# Recognizing a helical surface on a LysR-type domain

A surface that mixes hydrocarbon with charge sets a binder two tasks: it must cover the nonpolar groups closely, and it must do so without leaving charged groups stranded away from water. The target here, an HTH LysR-type domain-containing protein from Pseudomonadota, presents such a surface. Its helices place valine and leucine side chains among glutamates, arginines and glutamines.

Target sequence: MDTKWLEDFVSLAETRSFSRSAQLRHITQSAFSRRIQSLEAWAGTDLINRSSYPTTLTPAGEVLHAKALELLQSLQSIKSEMKDEHDPKSDNHPA

The binder is a nanobody of 113 residues, numbered sequentially rather than by an antibody scheme.

Starting sequence: QVQLQESGGGLVQPGGSLRLSCAASGTNSLIGKVGWYRQAPGKERELVASIGFLGETEYAESVEGRFTISRDNVKNTLYLQMNSLKPEDTAMYYCRDNYRESWGQGTQVTVSS

At the outset, the binder's CDR2 loop lays F53 against target V10, L69, L72 and Q73, while its L54 reaches target E7 and R25. CDR1, CDR3 and framework residues N73 and V74 add further contacts. Each step mutates the template, meaning the best design so far. All structures and changes in binding described here are computational predictions, not experimental observations.

## 1. S29Y, L30V and N98Y

In CDR1, L30 rests against target L69, E70 and Q73. Neither its neighbor S29 nor N98 in CDR3 has a lasting partner on the target. The predicted affinity conferred by the three mutations exceeds that of the starting design, and the variant becomes the template.

V30 keeps the leucine's partners, and neither new tyrosine engages the target. Binder N73 gains a backbone hydrogen bond to target Q73, and binder V74 reaches target S80. Hydrogen bonds are lost from binder K33 to target E14 and from binder Y99 to target E62. The nanobody may settle a little differently, but no single mutation can be credited.

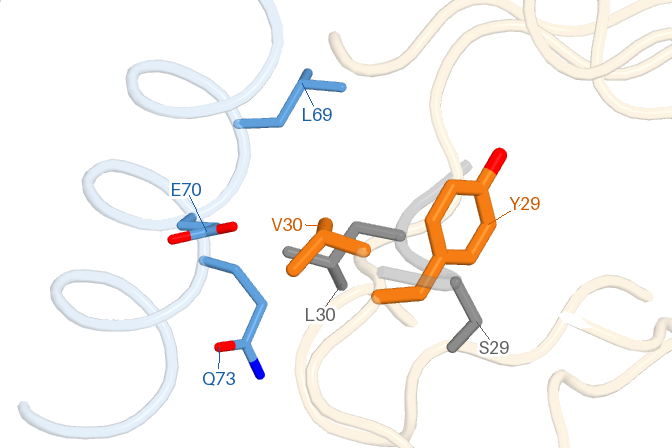
L30V and S29Y are shown near target L69, E70 and Q73, with old side chains in gray, new ones in orange and target residues in blue. The close-ups each come from a single predicted structure, whose polar contacts are dashed; the text follows the consensus of the predictions, so the two can differ.

## 2. G52L, Y98I and Y99F

G52 in CDR2 grazes target E14. In CDR3, Y98 is free of the target and Y99 lies against target H65. According to the prediction, these mutations make the binder much worse at holding the target.

The nanobody adopts another orientation. L52 meets target E7 and R25, I98 touches target L24 and makes a backbone hydrogen bond to R20, and F99 lies across target V10, S11, E14, T15 and L24. These contacts apparently fail to replace the original fit, and the template stands.

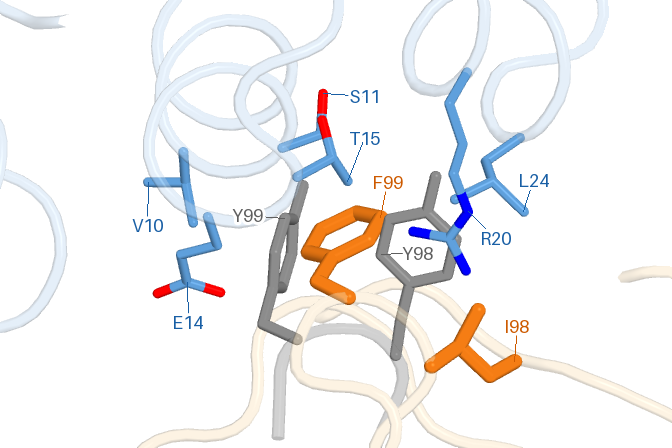
Y99F and Y98I appear with target V10, S11, E14, T15, R20 and L24, the old binder superimposed on the new pose.

## 3. F53L, L54H and Y99W

F53 covers the target's nonpolar patch and forms a backbone hydrogen bond to target E14. L54 touches target E7 and R25, and Y99 touches target H65. Far weaker binding is computed for this combination.

No reliable complex emerges, so new contacts cannot be assigned. Shrinking the phenyl ring, making position 54 polar and enlarging position 99 could each contribute.

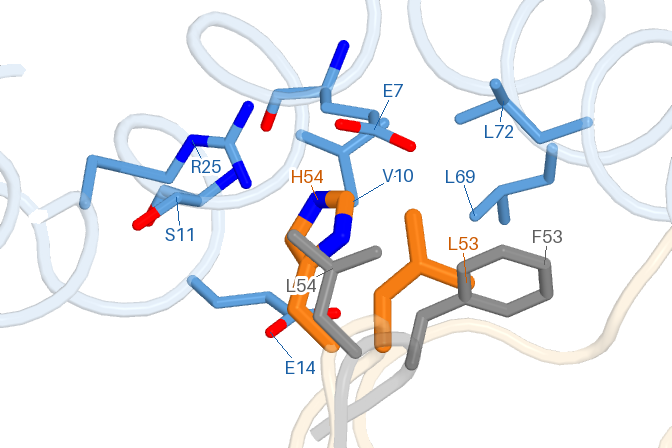
F53L and L54H are overlaid on the earlier pose, near target E7, V10, E14, R25, L69 and L72.

## 4. G52S, F53M and Y99F

These mutations replace the glycine beside target E14, the ring on target V10, L69, L72 and Q73, and the tyrosine at target H65. Against the template, the variant is predicted to be far worse.

Its placement is uncertain. Methionine is hydrophobic but lacks a flat, rigid face, which may matter, although the other two mutations prevent a firm assignment.

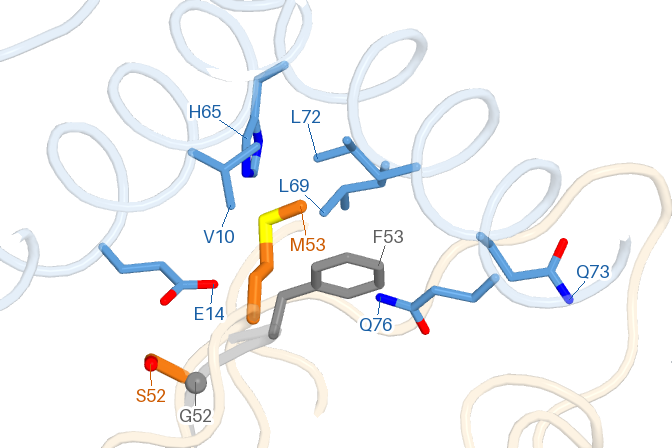
F53M and G52S are overlaid on the earlier pose, with target V10, E14, H65, L69, L72 and Q73.

## 5. G52P

G52, in marginal contact with target E14, directly precedes binder F53. In the model, proline here strongly disfavors complex formation.

The binder finds no well-defined position. Glycine allows backbone angles that proline forbids, so the mutation plausibly distorts the loop that presents F53 and L54.

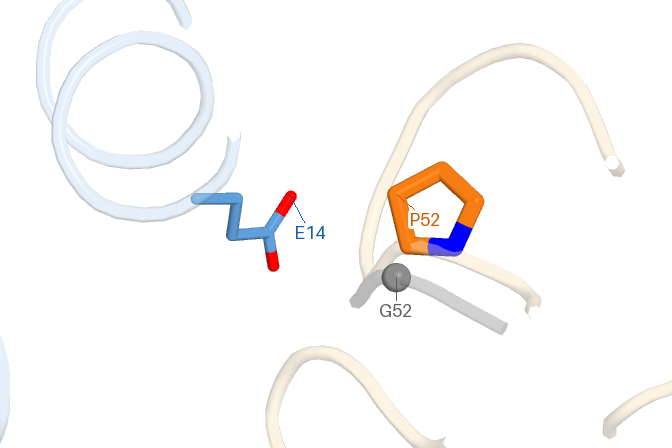
G52P is shown beside target E14.

## 6. Y99I

The ring of Y99 leans on target H65. With isoleucine in its place, the binder is expected to fall far short of the template.

The complex can no longer be modelled with confidence. A shorter, β-branched, wholly nonpolar side chain may be unable to reach across the histidine or suit its polar surroundings.

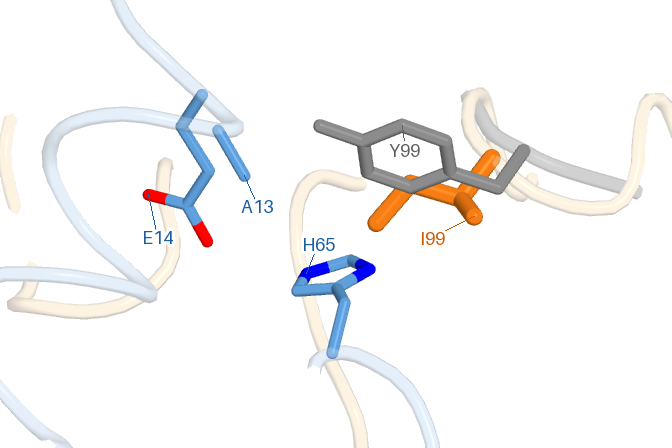
Y99I is overlaid on the earlier pose, near target A13, E14 and H65.

## 7. N28R, G52Y and F53L

N28 in CDR1 brushes target E70, G52 brushes target E14, and F53 occupies the nonpolar patch. The predicted affinity of this variant trails that of the template by a wide margin.

No dependable geometry results. Arginine might in principle pair with target E70, but any benefit is obscured, perhaps by crowding at position 52 or the missing ring at 53.

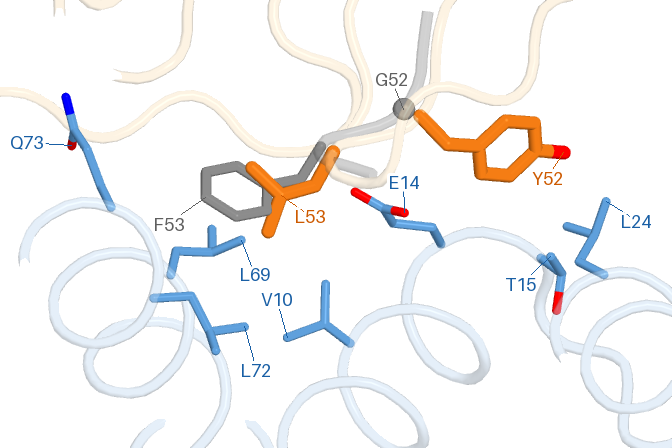
F53L and G52Y are shown with target V10, E14, T15, L24, L69, L72 and Q73.

## 8. G32E, F53I and L54Y

G32 in CDR1 lightly contacts target E14 and L69. F53 shares those partners, and L54 meets target E7 and R25. According to the prediction, the mutations greatly loosen the binder's hold.

The binding mode is unresolved. Glutamate at 32 could repel target E14, while reshaping both hydrophobic CDR2 residues could spoil their fit.

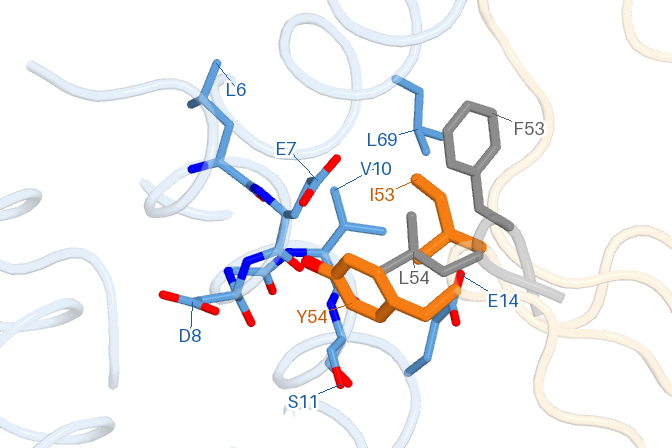
F53I and L54Y are overlaid on the earlier pose, among target E7, V10, S11, E14 and L69.

## 9. F53L, E56Q and Y98Q

Alongside F53 on the nonpolar patch, this step changes E56, a CDR2 residue against target L24, and Y98, which has no regular partner. The computed result is much weaker binding.

The model cannot place the binder securely. All three variants containing F53L fare this way, which casts suspicion on the leucine without isolating it.

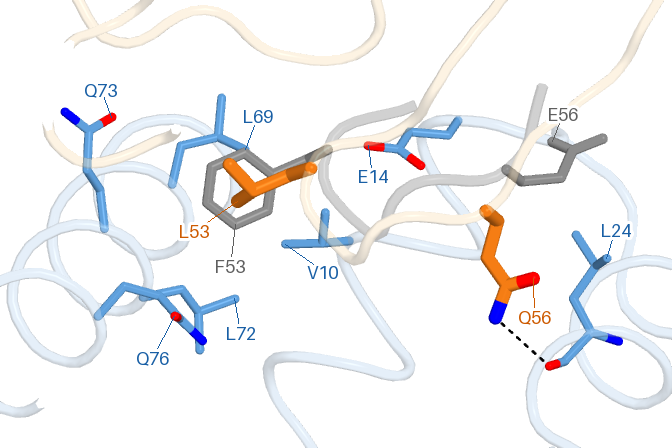
F53L and E56Q are shown with target V10, E14, L24, L69, L72 and Q73.

## 10. Y99R

Y99 again starts from its contact with target H65. Compared with the template, the arginine variant is predicted to bind better, and it is carried forward.

R99 keeps the histidine contact. Like tyrosine, and unlike isoleucine, arginine offers a long reach, a planar group and a polar end. Its positive charge may also suit the nearby target acids E14 and E62, although it forms no salt bridge in the model.

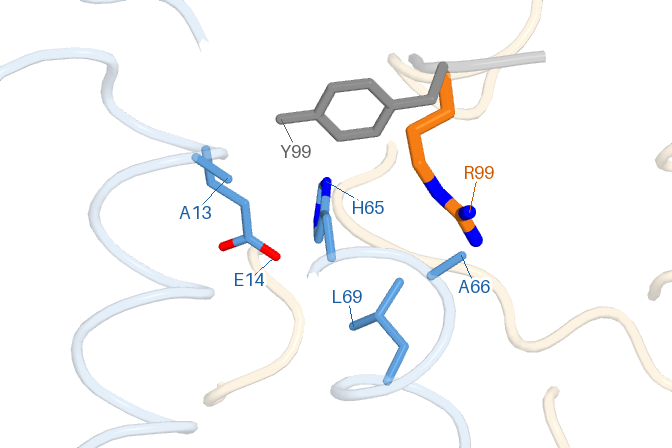
Y99R is shown with target A13, E14, H65, A66 and L69.

## 11. G32L, L54I and E56F

G32 skims target E14 and L69, and L54 contacts target E7 and R25. In the current template, E56 touches target L24 and forms a salt bridge with target R20. Together, the mutations likely disfavor complex formation, and heavily so.

No trustworthy arrangement is found. The added hydrocarbon may crowd position 32, and phenylalanine cannot sustain the salt bridge.

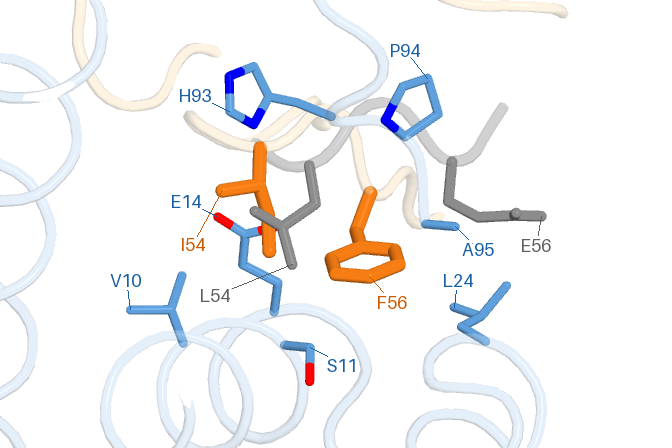
L54I and E56F are shown near target V10, S11, E14 and L24.

## 12. G52A, E56Q and R99K

G52 sits at the edge of target E14, E56 engages target R20 and L24, and R99 lies on target H65. With these conservative mutations, the binder is expected to underperform the template.

A52, Q56 and K99 retain the contacts with target E14, L24 and H65, respectively, but the salt bridge disappears. Binder F53 loses target Q73, while binder K33 regains its backbone hydrogen bond to target E14. The cost may come from a small shift of CDR2, the lost charge pair or the missing guanidinium group.

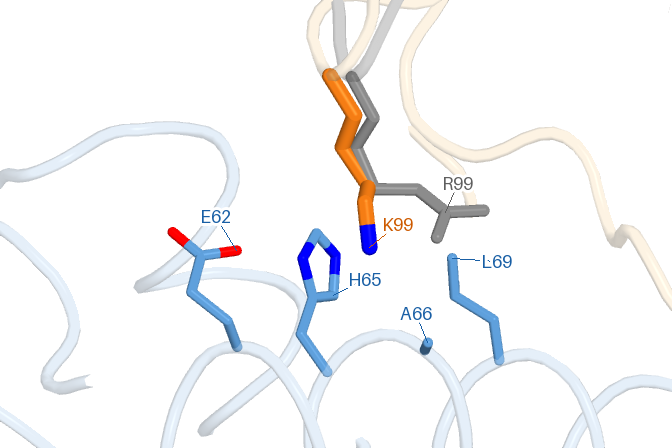
R99K is shown with target E62, H65, A66 and L69.

## 13. E58D

E58 in CDR2 also forms a salt bridge with target R20. The predicted affinity conferred by E58D roughly equals that of the template, which is retained.

The shorter aspartate makes no persistent contact. The bridge therefore seems to contribute little, as is common for charge pairs exposed to water.

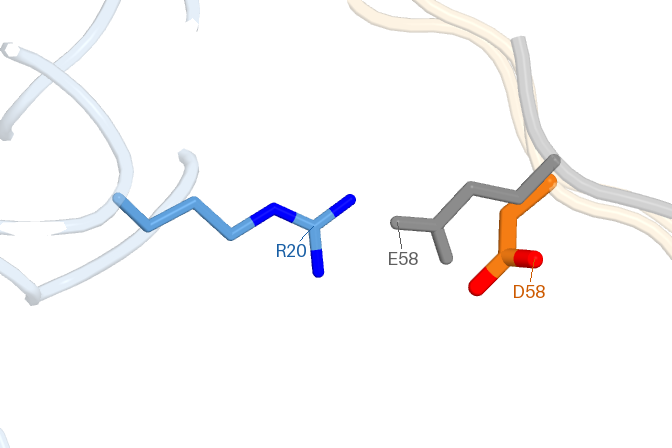
E58D is shown with target R20.

## 14. G32D

G32 has only glancing contact with target E14 and L69. According to the prediction, aspartate here makes the binder far worse at holding the target.

D32 presses against both residues and hydrogen-bonds to target H65, but its carboxylate lies close to that of target E14. Repulsion may add to the cost of putting any side chain in this space.

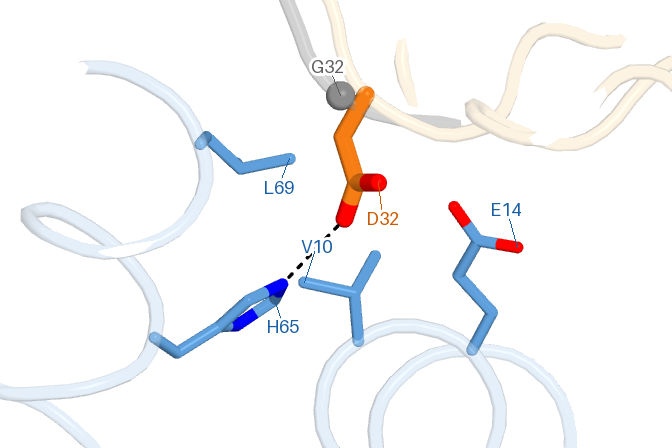
G32D is shown among target V10, E14, H65 and L69.

## 15. K33H, F53H and E56W

K33 in CDR1 lies against target E14, F53 covers the nonpolar patch, and E56 meets target R20 and L24. Sharply weaker binding is computed for the trio.

The docking is too uncertain to interpret. Histidine probably sacrifices positive charge at 33 and hydrophobicity at 53, while tryptophan adds considerable bulk at 56.

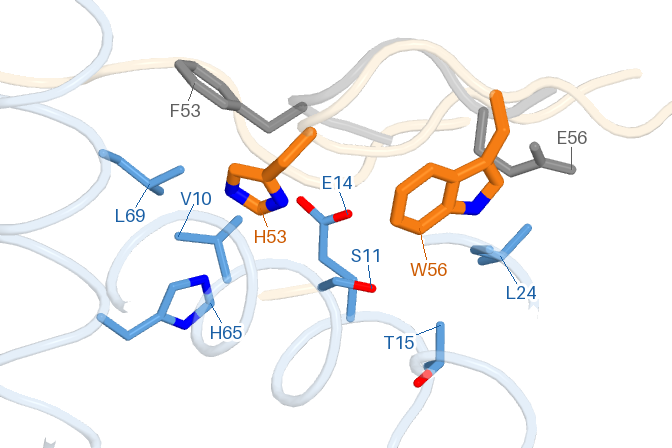
F53H and E56W are overlaid on the earlier pose, with target V10, E14, L24, H65 and L69.

## 16. I31L, E56D and R100S

I31 in CDR1 and R100 in CDR3 have no stable target partners, whereas E56 contacts target R20 and L24. The variant is predicted to improve on the template, and replaces it.

L31 just reaches target L69, S100 stays clear, and binder K33 recovers its backbone hydrogen bond to target E14. D56 keeps target L24 but loses the salt bridge and approaches the negative charge of target E14. These contacts do not readily explain the gain, which belongs to the three mutations jointly.

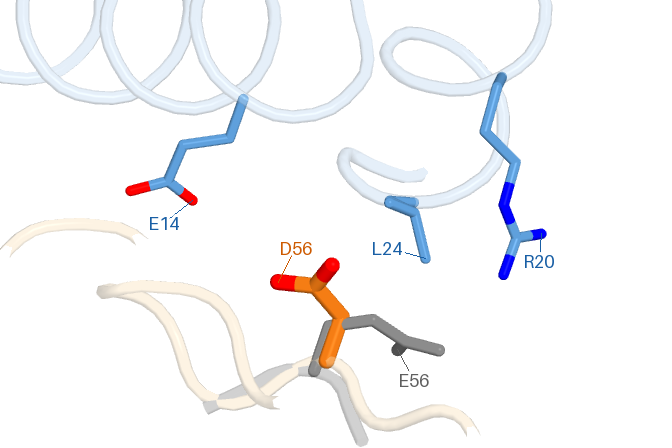
E56D is shown with target E14, R20 and L24.

## 17. G32V, K33T and R99L

G32 borders target E14 and L69, and K33 touches and hydrogen-bonds to target E14. R99 now extends over target H65, A66 and L69. The mutations are predicted to strongly disfavor complex formation.

No convincing pose remains. Two positive charges are removed near an acidic surface and a branched side chain replaces glycine, and any of these changes could be responsible.

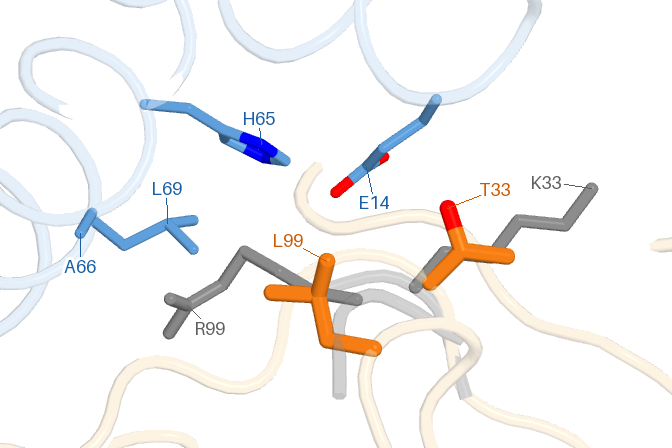
R99L and K33T are overlaid on the earlier pose, with target E14, H65, A66 and L69.

## 18. V30Y, G52Y and L54N

V30 contacts target L69, E70 and Q73, G52 grazes target E14, and L54 meets target E7 and R25. Carrying these mutations, the binder is expected to lag far behind the template.

Y30 keeps the valine's partners, and Y52 lies against target E14 and T15. However, N54 disengages and binder D56 leaves target L24 and E14, while binder E58 pairs with target R20. The bulk at 52 may lever CDR2 away, or asparagine may simply fail to replace leucine.

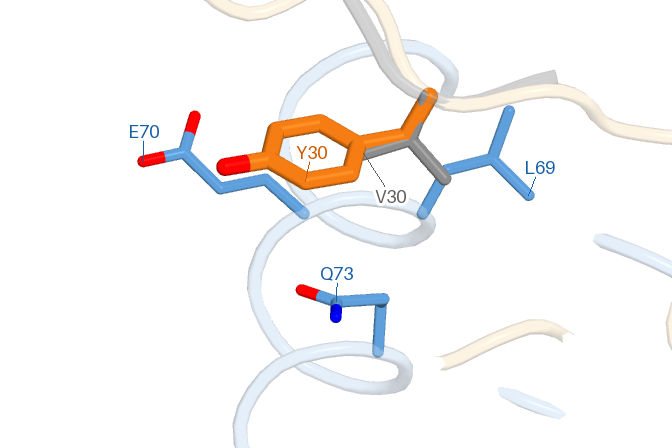
V30Y is shown against target L69, E70 and Q73.

## 19. G32M

Here G32, lightly touching target E14 and L69, receives a flexible, uncharged side chain. The predicted affinity falls far below that of the template.

M32 makes fuller contact with both residues, but binder F53 loses target Q73, binder V74 loses its backbone hydrogen bond to that glutamine, and binder R99 leaves target H65. Methionine seems to act as a wedge. Taken with G32D, this suggests that the position lacks room regardless of charge.

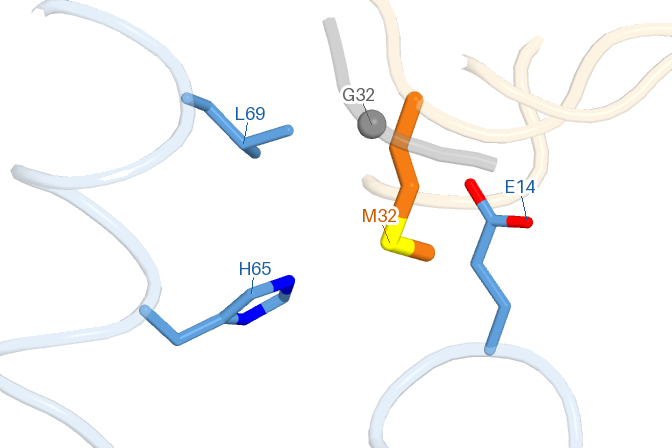
G32M is shown with target E14, H65 and L69.

## What the target asks of a binder

The best design is that of step 16, which combines S29Y, L30V, I31L, E56D, N98Y, Y99R and R100S. Its interface is modelled with confidence, and it is predicted to bind far better than the starting nanobody.

Final sequence: QVQLQESGGGLVQPGGSLRLSCAASGTNYVLGKVGWYRQAPGKERELVASIGFLGDTEYAESVEGRFTISRDNVKNTLYLQMNSLKPEDTAMYYCRDYRSESWGQGTQVTVSS

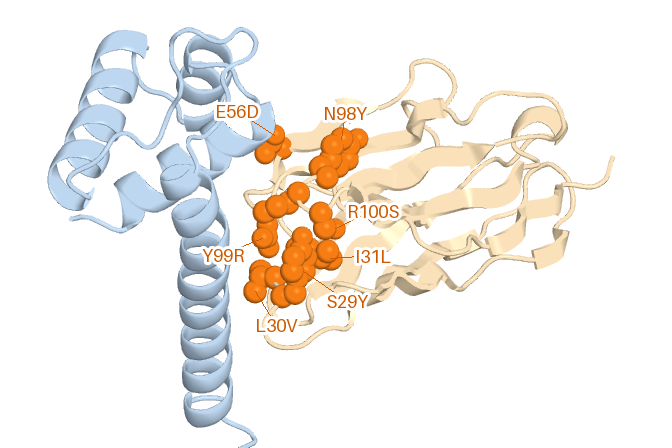
The whole final complex shows the target in pale blue, the binder in pale orange and the side chains that differ from the start as orange spheres.

The predictions favor a hydrophobic center, with binder F53 on target V10, L69, L72 and Q73, binder L54 toward target E7 and R25, and a modest aliphatic residue such as binder V30 beside target L69. Every variant replacing F53 or L54 fares much worse, although neither is ever changed alone. Around this center, binder K33 meets target E14, and framework N73 and V74 hold target Q73, Q76 and S77.

At binder position 99, the predictions favor a long side chain with a polar end over target H65, with arginine ahead of tyrosine and isoleucine far behind. The salt bridges to target R20 appear dispensable: binder position 58 accepts aspartate, and the best design has aspartate at 56, against target L24.

Above all, the predictions favor keeping glycine at binder positions 32 and 52, where the loops pass close to target E14. They argue against a side chain at 32, whether acidic or hydrophobic, against proline or bulk at 52, and against gaining a local contact at the expense of the surrounding fit.